Variants of a nanobody against HspQ

The target was the bacterial heat shock protein HspQ: MSTTKALFAVGQLVHHKMFDYRGVVIDVDSEFHGTEDWYSNMASSKPPKDNPWYHVLVDDSELRTYVAQRNLEPDDSGEPIRHPDVRMHFSGQTDDGYTIRRKDN

The starting binder was a nanobody of 117 residues: EVQLVESGGGLVQPGRSLTLSCAASGSITTNYIYGWYRQAPGKQRELVAAIFLNTAVYADSVKGRFTISRDNAKNSIYLQMNSLRPEDTALYYCARGFGAYGGKIYWGQGTQVTVSS

Predicted starting complex, target first:
């Protein structure tokens, strides 16, 4: 059995290698949690299901995507992510990415 | 619910061009991945081209010959197929998926392209 480590953290800026978009990670699954029907119909790219998959807020959009680890790389631009849901997840941006919003009970 | 209807298929000679169209009953936006797939007899369905946001990707077998485009105003996705070859013969499907969310994929009924002399 092998354990595949998540390469990206919540709040980290990422870039999608194939579709060339930027985003910020809001959640990480240690393995694929989507439907089998969707996965079996994704043609030439069968990313490993037993590797991390990321929930991403897409820059300059209202979109969320679900992306296999191998399709992502770090985004070192430091530019903000323009997405209406950023404020729901994060309190601000630093040089290292977005800071998770602190919950005050 | 979205319905996708392909058109523009037909019988053409090698080296000729065709334009396939996919009309959607709902709005066509950058919010979804749209793609063209094809299936030849006895083969698995394969991705031909996909477009998400403003970026298109292509199967190696069609690079440089095929172009996918999206026209939001006309609620339509197009596949321009140039320099057609007999191996491009297949039933071509338009599809809409929602990102890598693992969600539902909506398929059209398909349009036949036959490339033969």
């Amino acid at each position: 059995m092998s354990t595949t480590k998540a390469l990206f953290a919540v709040g980290q800026l990422v870039h999608h290698k194939m579709f060339d978009y930027r985003g910020v990670v809001i959640d990480v699954d240690s393995e694929f949690h989507g439907t089998e029907d969707w996965y079996s119909n994704m043609a030439s790219s069968k990313p490993p299901k037993d590797n991390p998959w990321y929930h991403v807020l897409v820059d300059d959009s209202e979109l969320r995507t679900y992306v296999a680890q191998r399709n992502l790389e770090p985004d070192d631009s430091g530019e903000p992510i323009r997405h209406p849901d950023v404020r729901m997840h994060f309190s601000g941006q630093t040089d290292d990415g977005y800071t998770i919003r602190r919950k005050d009970n | 619910e979205v319905q996708l209807v392909e058109s523009g298929g037909g019988l053409v000679q090698p080296g000729r061009s065709l334009t396939l169209s996919c009309a959607a009953s709902g709005s066509i936006t950058t919010n979804y991945i749209y793609g063209w797939y094809r299936q030849a007899p006895g083969k698995q369905r394969e991705l031909v081209a996909a477009i998400f946001l403003n970026t298109a990707v292509y199967a190696d077998s069609v690079k440089g010959r095929f172009t996918i485009s999206r026209d939001n105003a006309k609620n339509s996705i197009y596949l321009q197929m140039n320099s057609l070859r007999p191996e491009d013969t297949a039933l071509y499907y338009c599809a809409r998926g929602f990102g890598a969310y693992g969600g539902k994929i909506y398929w059209g009924q398909g349009t036949q392209v036959t490339v033969s002399s």

The site on HspQ took in a helical stretch bearing W38, N41 and M42, strand residues including Y21, H55 and R64 to Y66, and loop residues including M18, F19, H33 to T35 and L63. At the start, the nanobody's CDR2 lay against the patch around target F19 and Y21, CDR1 touched target L63, and CDR3 reached target T35, Y66 and the helix, with framework residues alongside.

All the structures were computed rather than measured, as was every verdict on whether a swap helped, hurt or preserved binding. Swaps were always in the binder, and residues are numbered sequentially along each chain, not by an antibody scheme.

Mutant 1. The verdict on I33M/G99M: probably a far better binder than the start. In CDR1, I33 had only grazed target F19, whereas M33 rested against target M42. In CDR3, G99 had merely brushed target W38, whereas M99 nestled among target F19, M42 and T65 and made a backbone-to-backbone hydrogen bond with target Y66. Elsewhere, binder Y101 engaged target H33, and binder R45 lost its hydrogen bond to target N41. Flexible, nonpolar methionines plausibly filled empty space over a hydrophobic surface, though neither swap could be credited alone. Both were carried forward.

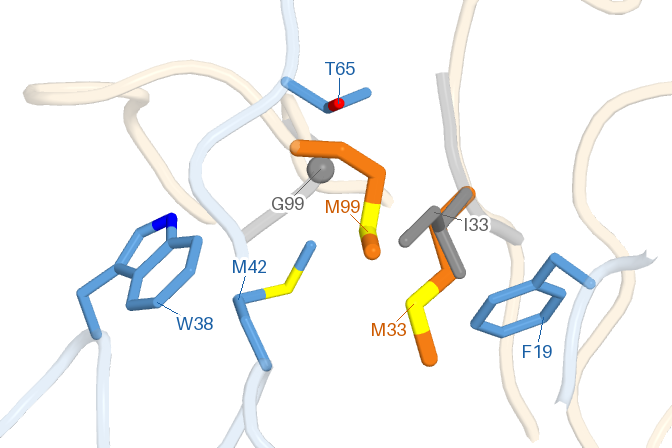
I33M/G99M with target F19, W38, M42 and T65, showing old side chains in gray, new ones in orange and target residues in blue. In every panel, a dashed line is a polar contact in that particular model; the discussion ignores those that don't recur across predictions.

Mutant 2. The short version for G102N: likely better binding. This CDR3 glycine had no lasting contact in the best design so far. Asparagine lay against target G34 and hydrogen-bonded to the backbone of target T35, suggesting that a small amide suited the loop's exposed backbone. The swap was kept.

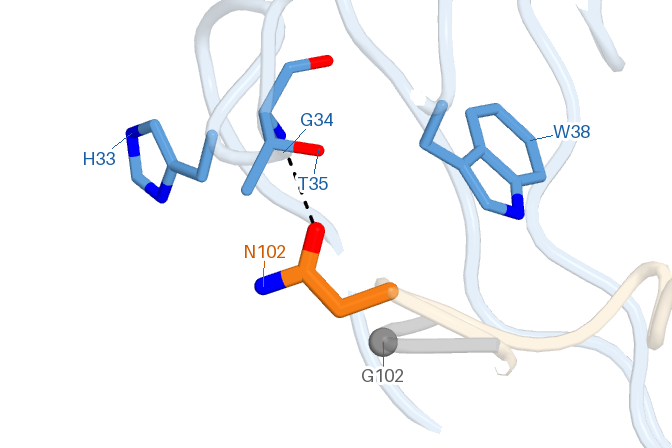
G102N with target H33, G34, T35 and W38.

Mutant 3. When the binder underwent V57W, its complex with HspQ was predicted to form less readily. In CDR2, valine had sat against target M18 and F19. Tryptophan kept those neighbors and also reached target S44, so lost contacts were not the explanation. Perhaps the large ring was awkward to accommodate. Valine stayed.

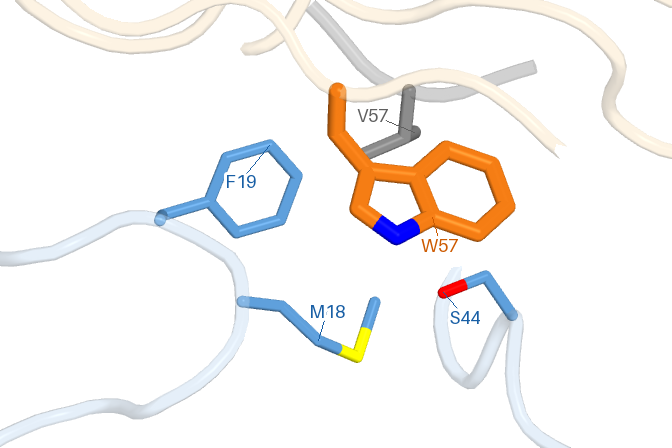
V57W with target M18, F19 and S44.

Mutant 4. Per the model, G103N probably impaired recognition of the target. Glycine and asparagine alike only skimmed target W38, but nearby CDR3 contacts loosened: M99 left target M42, A100 stopped leaning on target R64, and Y101 lost its hydrogen bond to the backbone of target H33. Glycine's backbone freedom may have helped shape the loop, and it was retained.

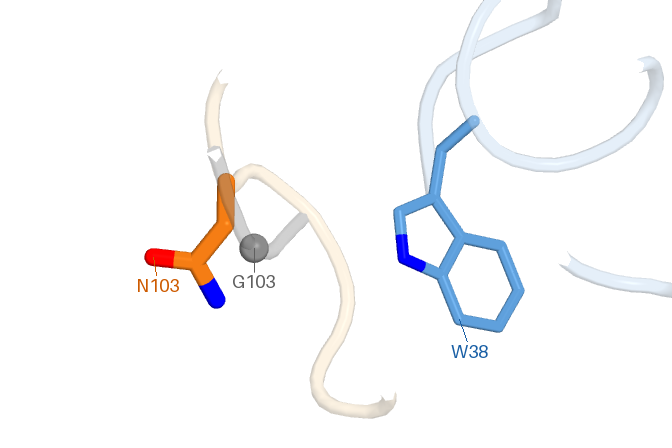
G103N beside target W38.

Mutant 5. Given T30F, the binder was expected to bind the target worse. Neither threonine nor phenylalanine made a persistent contact with HspQ from this CDR1 position, so the contacts offered no explanation. The swap was dropped.

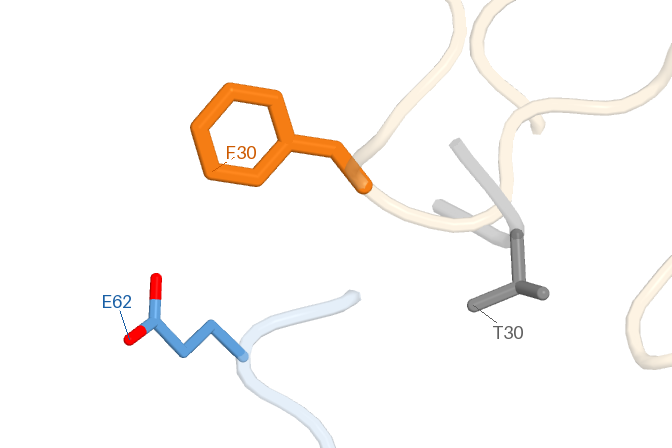
T30F with target E62, the old binder laid onto the new pose.

Mutant 6. For the Y101W/N102L variant, the predicted strength of binding shrank. In CDR3, tryptophan preserved tyrosine's hydrogen bond to the backbone of target H33 and its contacts with target H55 and Y66, but its ring rested on target G34 instead of H33. Leucine, whose side chain cannot hydrogen-bond, gave up asparagine's hold on target G34 and T35 and only grazed the latter. Binder M99 also left target M42. Either swap could have been responsible, and neither was kept.

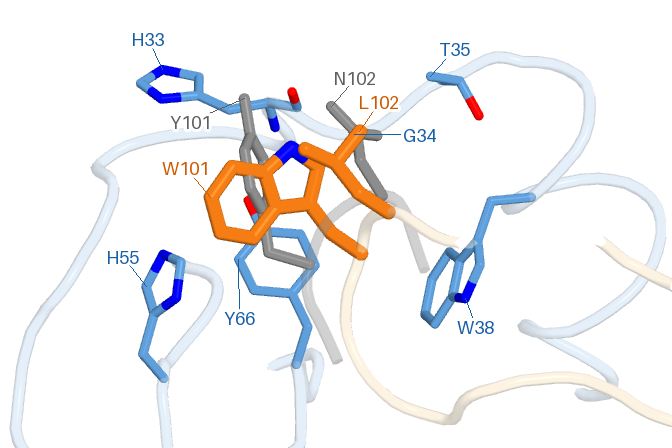
Y101W/N102L with target H33, G34, T35, W38, H55 and Y66.

Mutant 7. The computed verdict on A100V/I105L: probably a worse binder. Like alanine, V100 touched target R64 and hydrogen-bonded through its backbone to target W38, but it lost the backbone-to-backbone bond with R64. Farther along CDR3, L105 met target N41 and M42 just as isoleucine had. Binder F98 lost its backbone hydrogen bond to target W38. The altered branching may have nudged the loop's backbone out of place, and both swaps were set aside.

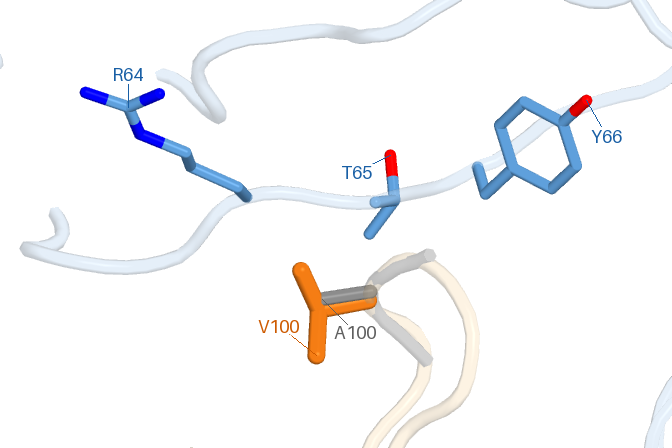
A100V with target R64, T65 and Y66.

Mutant 8. The prediction for G103L, in short: likely worse binding. Leucine made no more of target W38 than glycine's glancing touch. Meanwhile, binder Y37, M99 and A100 lost their packing against target N41, M42 and R64, respectively. A polar and a nonpolar replacement had now both fared worse, which pointed to a need for glycine's small size or flexibility. Glycine stayed.

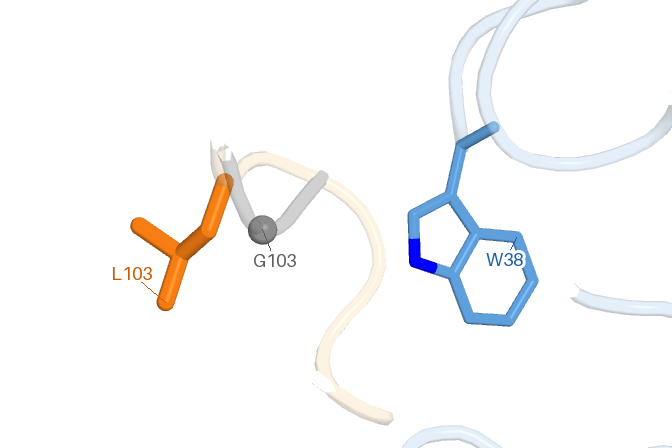
G103L beside target W38.

Mutant 9. With M99W/A100L, the complex was predicted to form far less readily. W99 kept methionine's partners and added target L63. L100 held its backbone hydrogen bond to target W38 but lost alanine's packing and backbone bond with target R64. Binder Y101 then lacked its hydrogen bond to target H33, and binder N102 let go of target G34 and T35. Enlarging adjacent residues probably crowded this stretch of CDR3. Neither swap went forward.

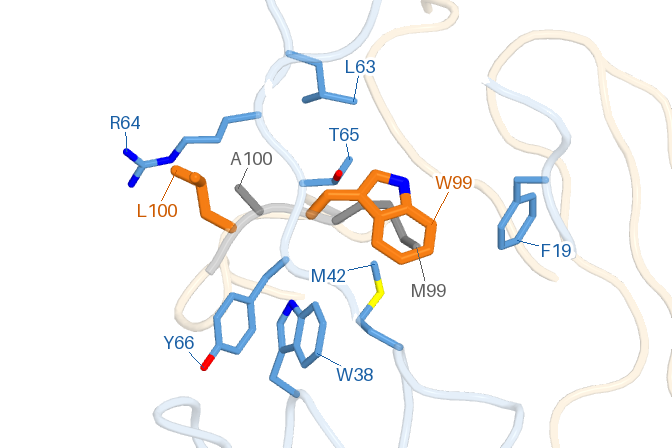
M99W/A100L with target F19, W38, M42, L63, R64, T65 and Y66.

Mutant 10. According to the model, Y101I probably left recognition of the target intact. Isoleucine lost tyrosine's hydrogen bond to the backbone of target H33, yet still lay against target H33, H55 and Y66, and added G34. Binder N102 gained packing and a hydrogen bond with target T35, while binder M99 left target M42. Gains and losses seemed to balance, so an aromatic ring looked dispensable here. The best design so far kept its tyrosine.

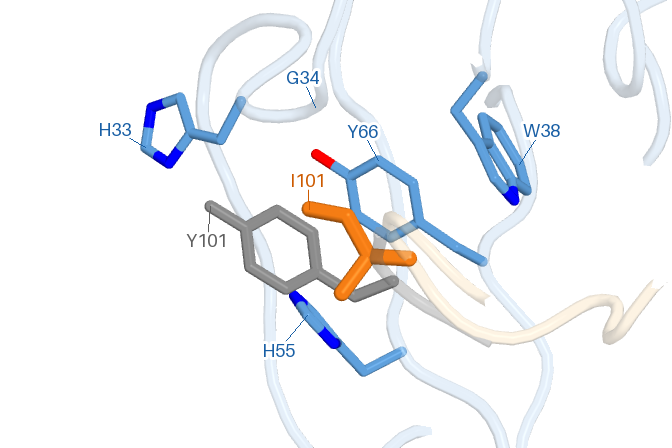
Y101I with target H33, G34, W38, H55 and Y66.

Mutant 11. Once given F98S, the binder was expected to bind the target better. Both residues at this CDR3 position hydrogen-bonded to target W38 through the backbone, so the contacts did not account for the gain. Shedding a large hydrophobic ring that had no target partner may have let the loop settle more easily. The swap joined I33M, G99M and G102N in the best design so far.

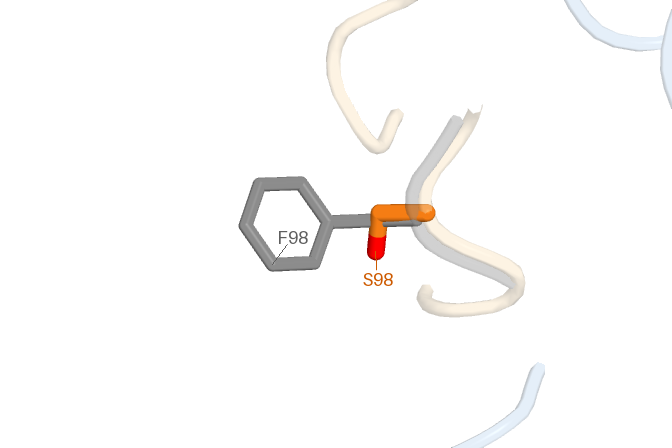
F98S, with no target residue close enough to be drawn.

Mutant 12. For the M99P variant, the modelled strength of binding fell. Proline preserved the backbone bond with target Y66 and the contact with target T65, and picked up target L63, but it no longer reached target F19 or M42. Its short ring probably could not span the hydrophobic patch as methionine had, and may also have constrained CDR3. Methionine remained.

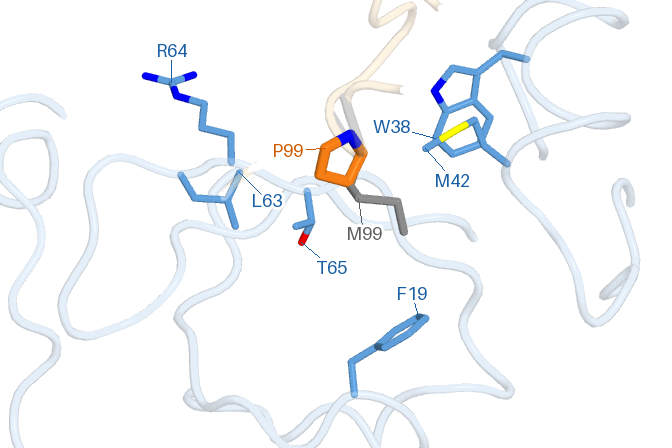
M99P with target F19, W38, M42, L63, R64 and T65.

Mutant 13. The model's verdict on L53R/G97A: probably a neutral change. In CDR2, leucine had rested on target Y21, whereas arginine lay against target V58 and hydrogen-bonded to the backbone of target D59 and D60. In CDR3, alanine firmed up glycine's faint contact with target M42. Binder R45 regained its hydrogen bond to target N41, but binder F52, S98 and M99 lost their contacts with target T65, W38 and M42, respectively. It looked like an even trade, and neither swap was adopted.

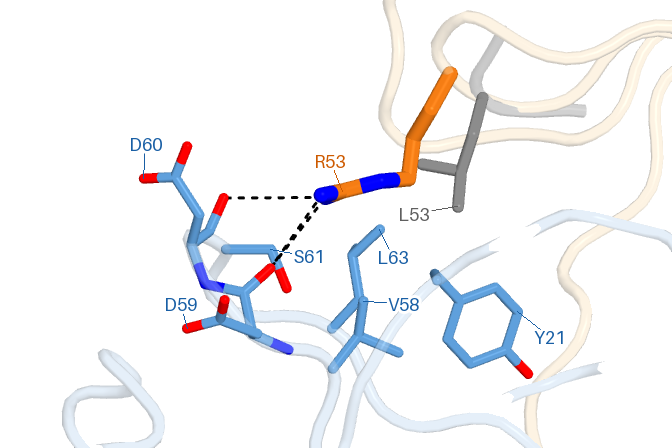
L53R with target Y21, V58, D59, D60, S61 and L63.

Mutant 14. The short version for L53I: likely no change in predicted binding. Isoleucine leaned on target Y21 as leucine had, suggesting that the aromatic ring accepted either shape of aliphatic partner. Leucine stayed.

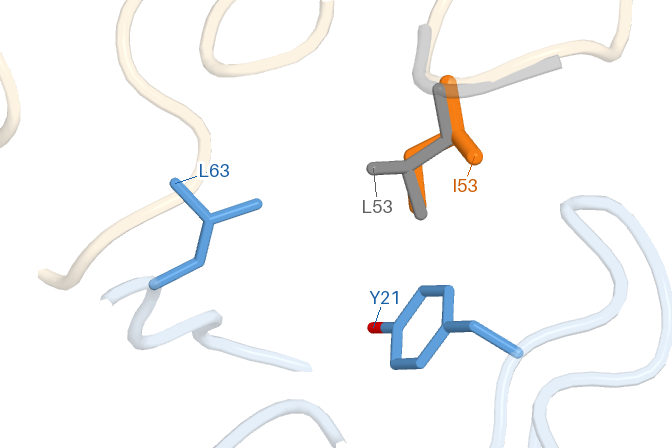
L53I with target Y21 and L63.

Mutant 15. After the binder underwent V57I, the complex was expected to form about as readily. Isoleucine covered target M18 and F19 just as valine had. The extra carbon apparently fitted but found no new partner, and the swap was not taken up.

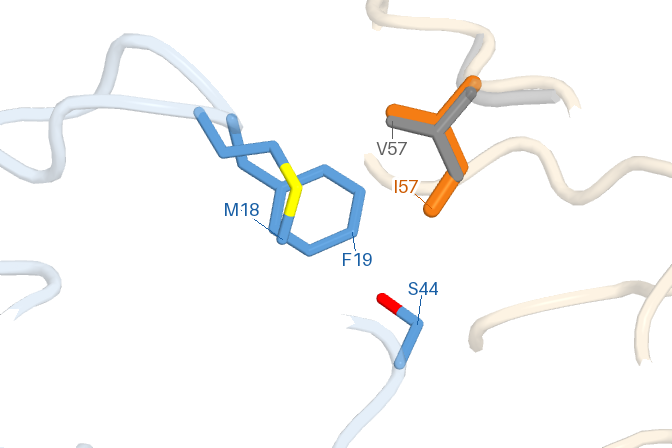
V57I with target M18, F19 and S44.

Mutant 16. Per the model, Y101V probably weakened recognition of the target. Valine still met target H55 and Y66, but lost both the packing and the hydrogen bond with target H33. Hydrogen bonds gained from binder A100 to target R64 and from binder N102 to target T35 did not compensate. Isoleucine had kept touching target H33 and been tolerated, so valine was plausibly just too short. Tyrosine was retained.

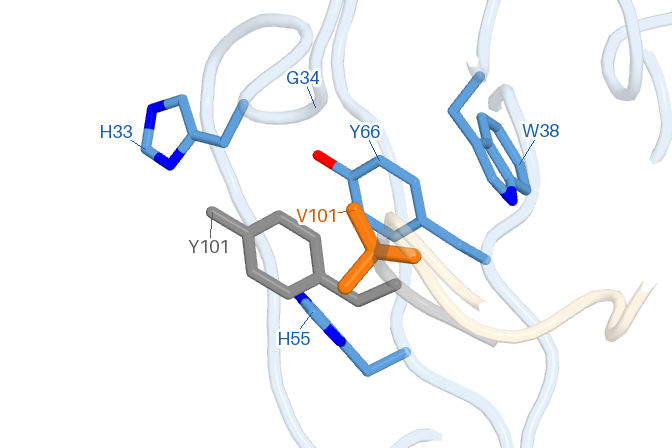
Y101V with target H33, G34, W38, H55 and Y66.

Mutant 17. Given V57Q, the binder was predicted to bind the target much as before. Glutamine kept valine's contacts with target M18 and F19 and added a hydrogen bond to the M18 backbone. The cost of stripping water from the amide may have offset that bond. Valine stayed.

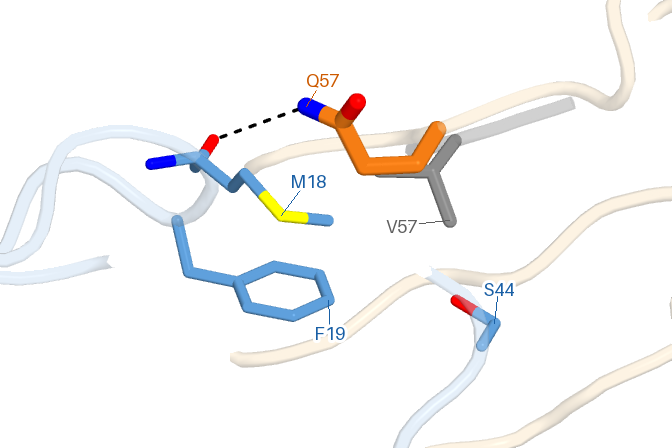
V57Q with target M18, F19 and S44.

Mutant 18. For the F52I/N102T variant, the computed strength of binding shrank sharply. In CDR2, phenylalanine had spanned target F19, Y21, L63 and T65, whereas isoleucine reached only F19 and L63. Binder L53 shifted from target Y21 to L63, and binder N31 and M99 lost target L63 and M42, respectively. In the best design so far, N102 only brushed target G34 and T35, and threonine made no stable contact at all. Losing the broad ring was a plausible cause, but the swaps were not tested separately. Both were discarded.

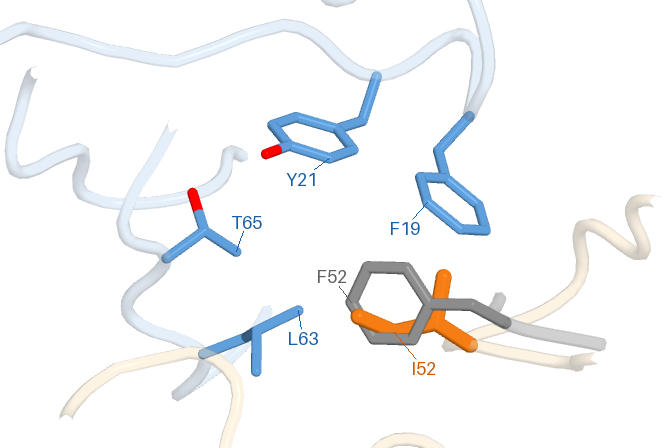
F52I with target F19, Y21, L63 and T65.

The best design overall was mutant 11, carrying I33M/F98S/G99M/G102N. It was predicted to bind far better than the start, and its interface was modelled with confidence.

Its sequence was: EVQLVESGGGLVQPGRSLTLSCAASGSITTNYMYGWYRQAPGKQRELVAAIFLNTAVYADSVKGRFTISRDNAKNSIYLQMNSLRPEDTALYYCARGSMAYNGKIYWGQGTQVTVSS

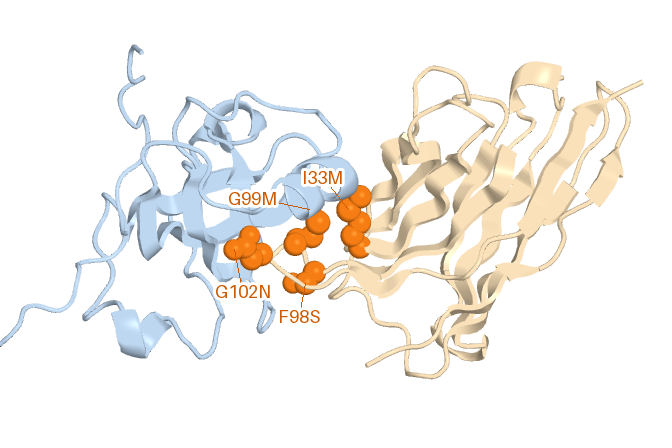
The whole final complex, with HspQ in pale blue, the binder in pale orange and the side chains that differ from the start as orange spheres.

So what did HspQ want from a binder? The predictions favored nonpolar cover over target F19 and M42, supplied by methionines at binder positions 33 and 99, with the CDR3 backbone bonded to target Y66 and W38. In CDR2 they favored keeping aromatic F52, an aliphatic residue at 53 against target Y21, and a medium-sized side chain at 57. In CDR3 they favored serine over phenylalanine at 98, a small residue at 100, enough length at 101 to reach target H33, asparagine at 102 and glycine at 103. Binder T55 held target F19, and binder Y37, I105 and W107 gathered around target N41, although none of these was varied alone.

The predictions argued against tryptophan at binder position 57, phenylalanine at 30, proline at 99, valine at 101 and side chains at 103. The largest losses came from enlarging 99 and 100 together and from replacing F52 along with N102. An added contact was no guarantee of better predicted binding, particularly when neighboring contacts were lost in exchange.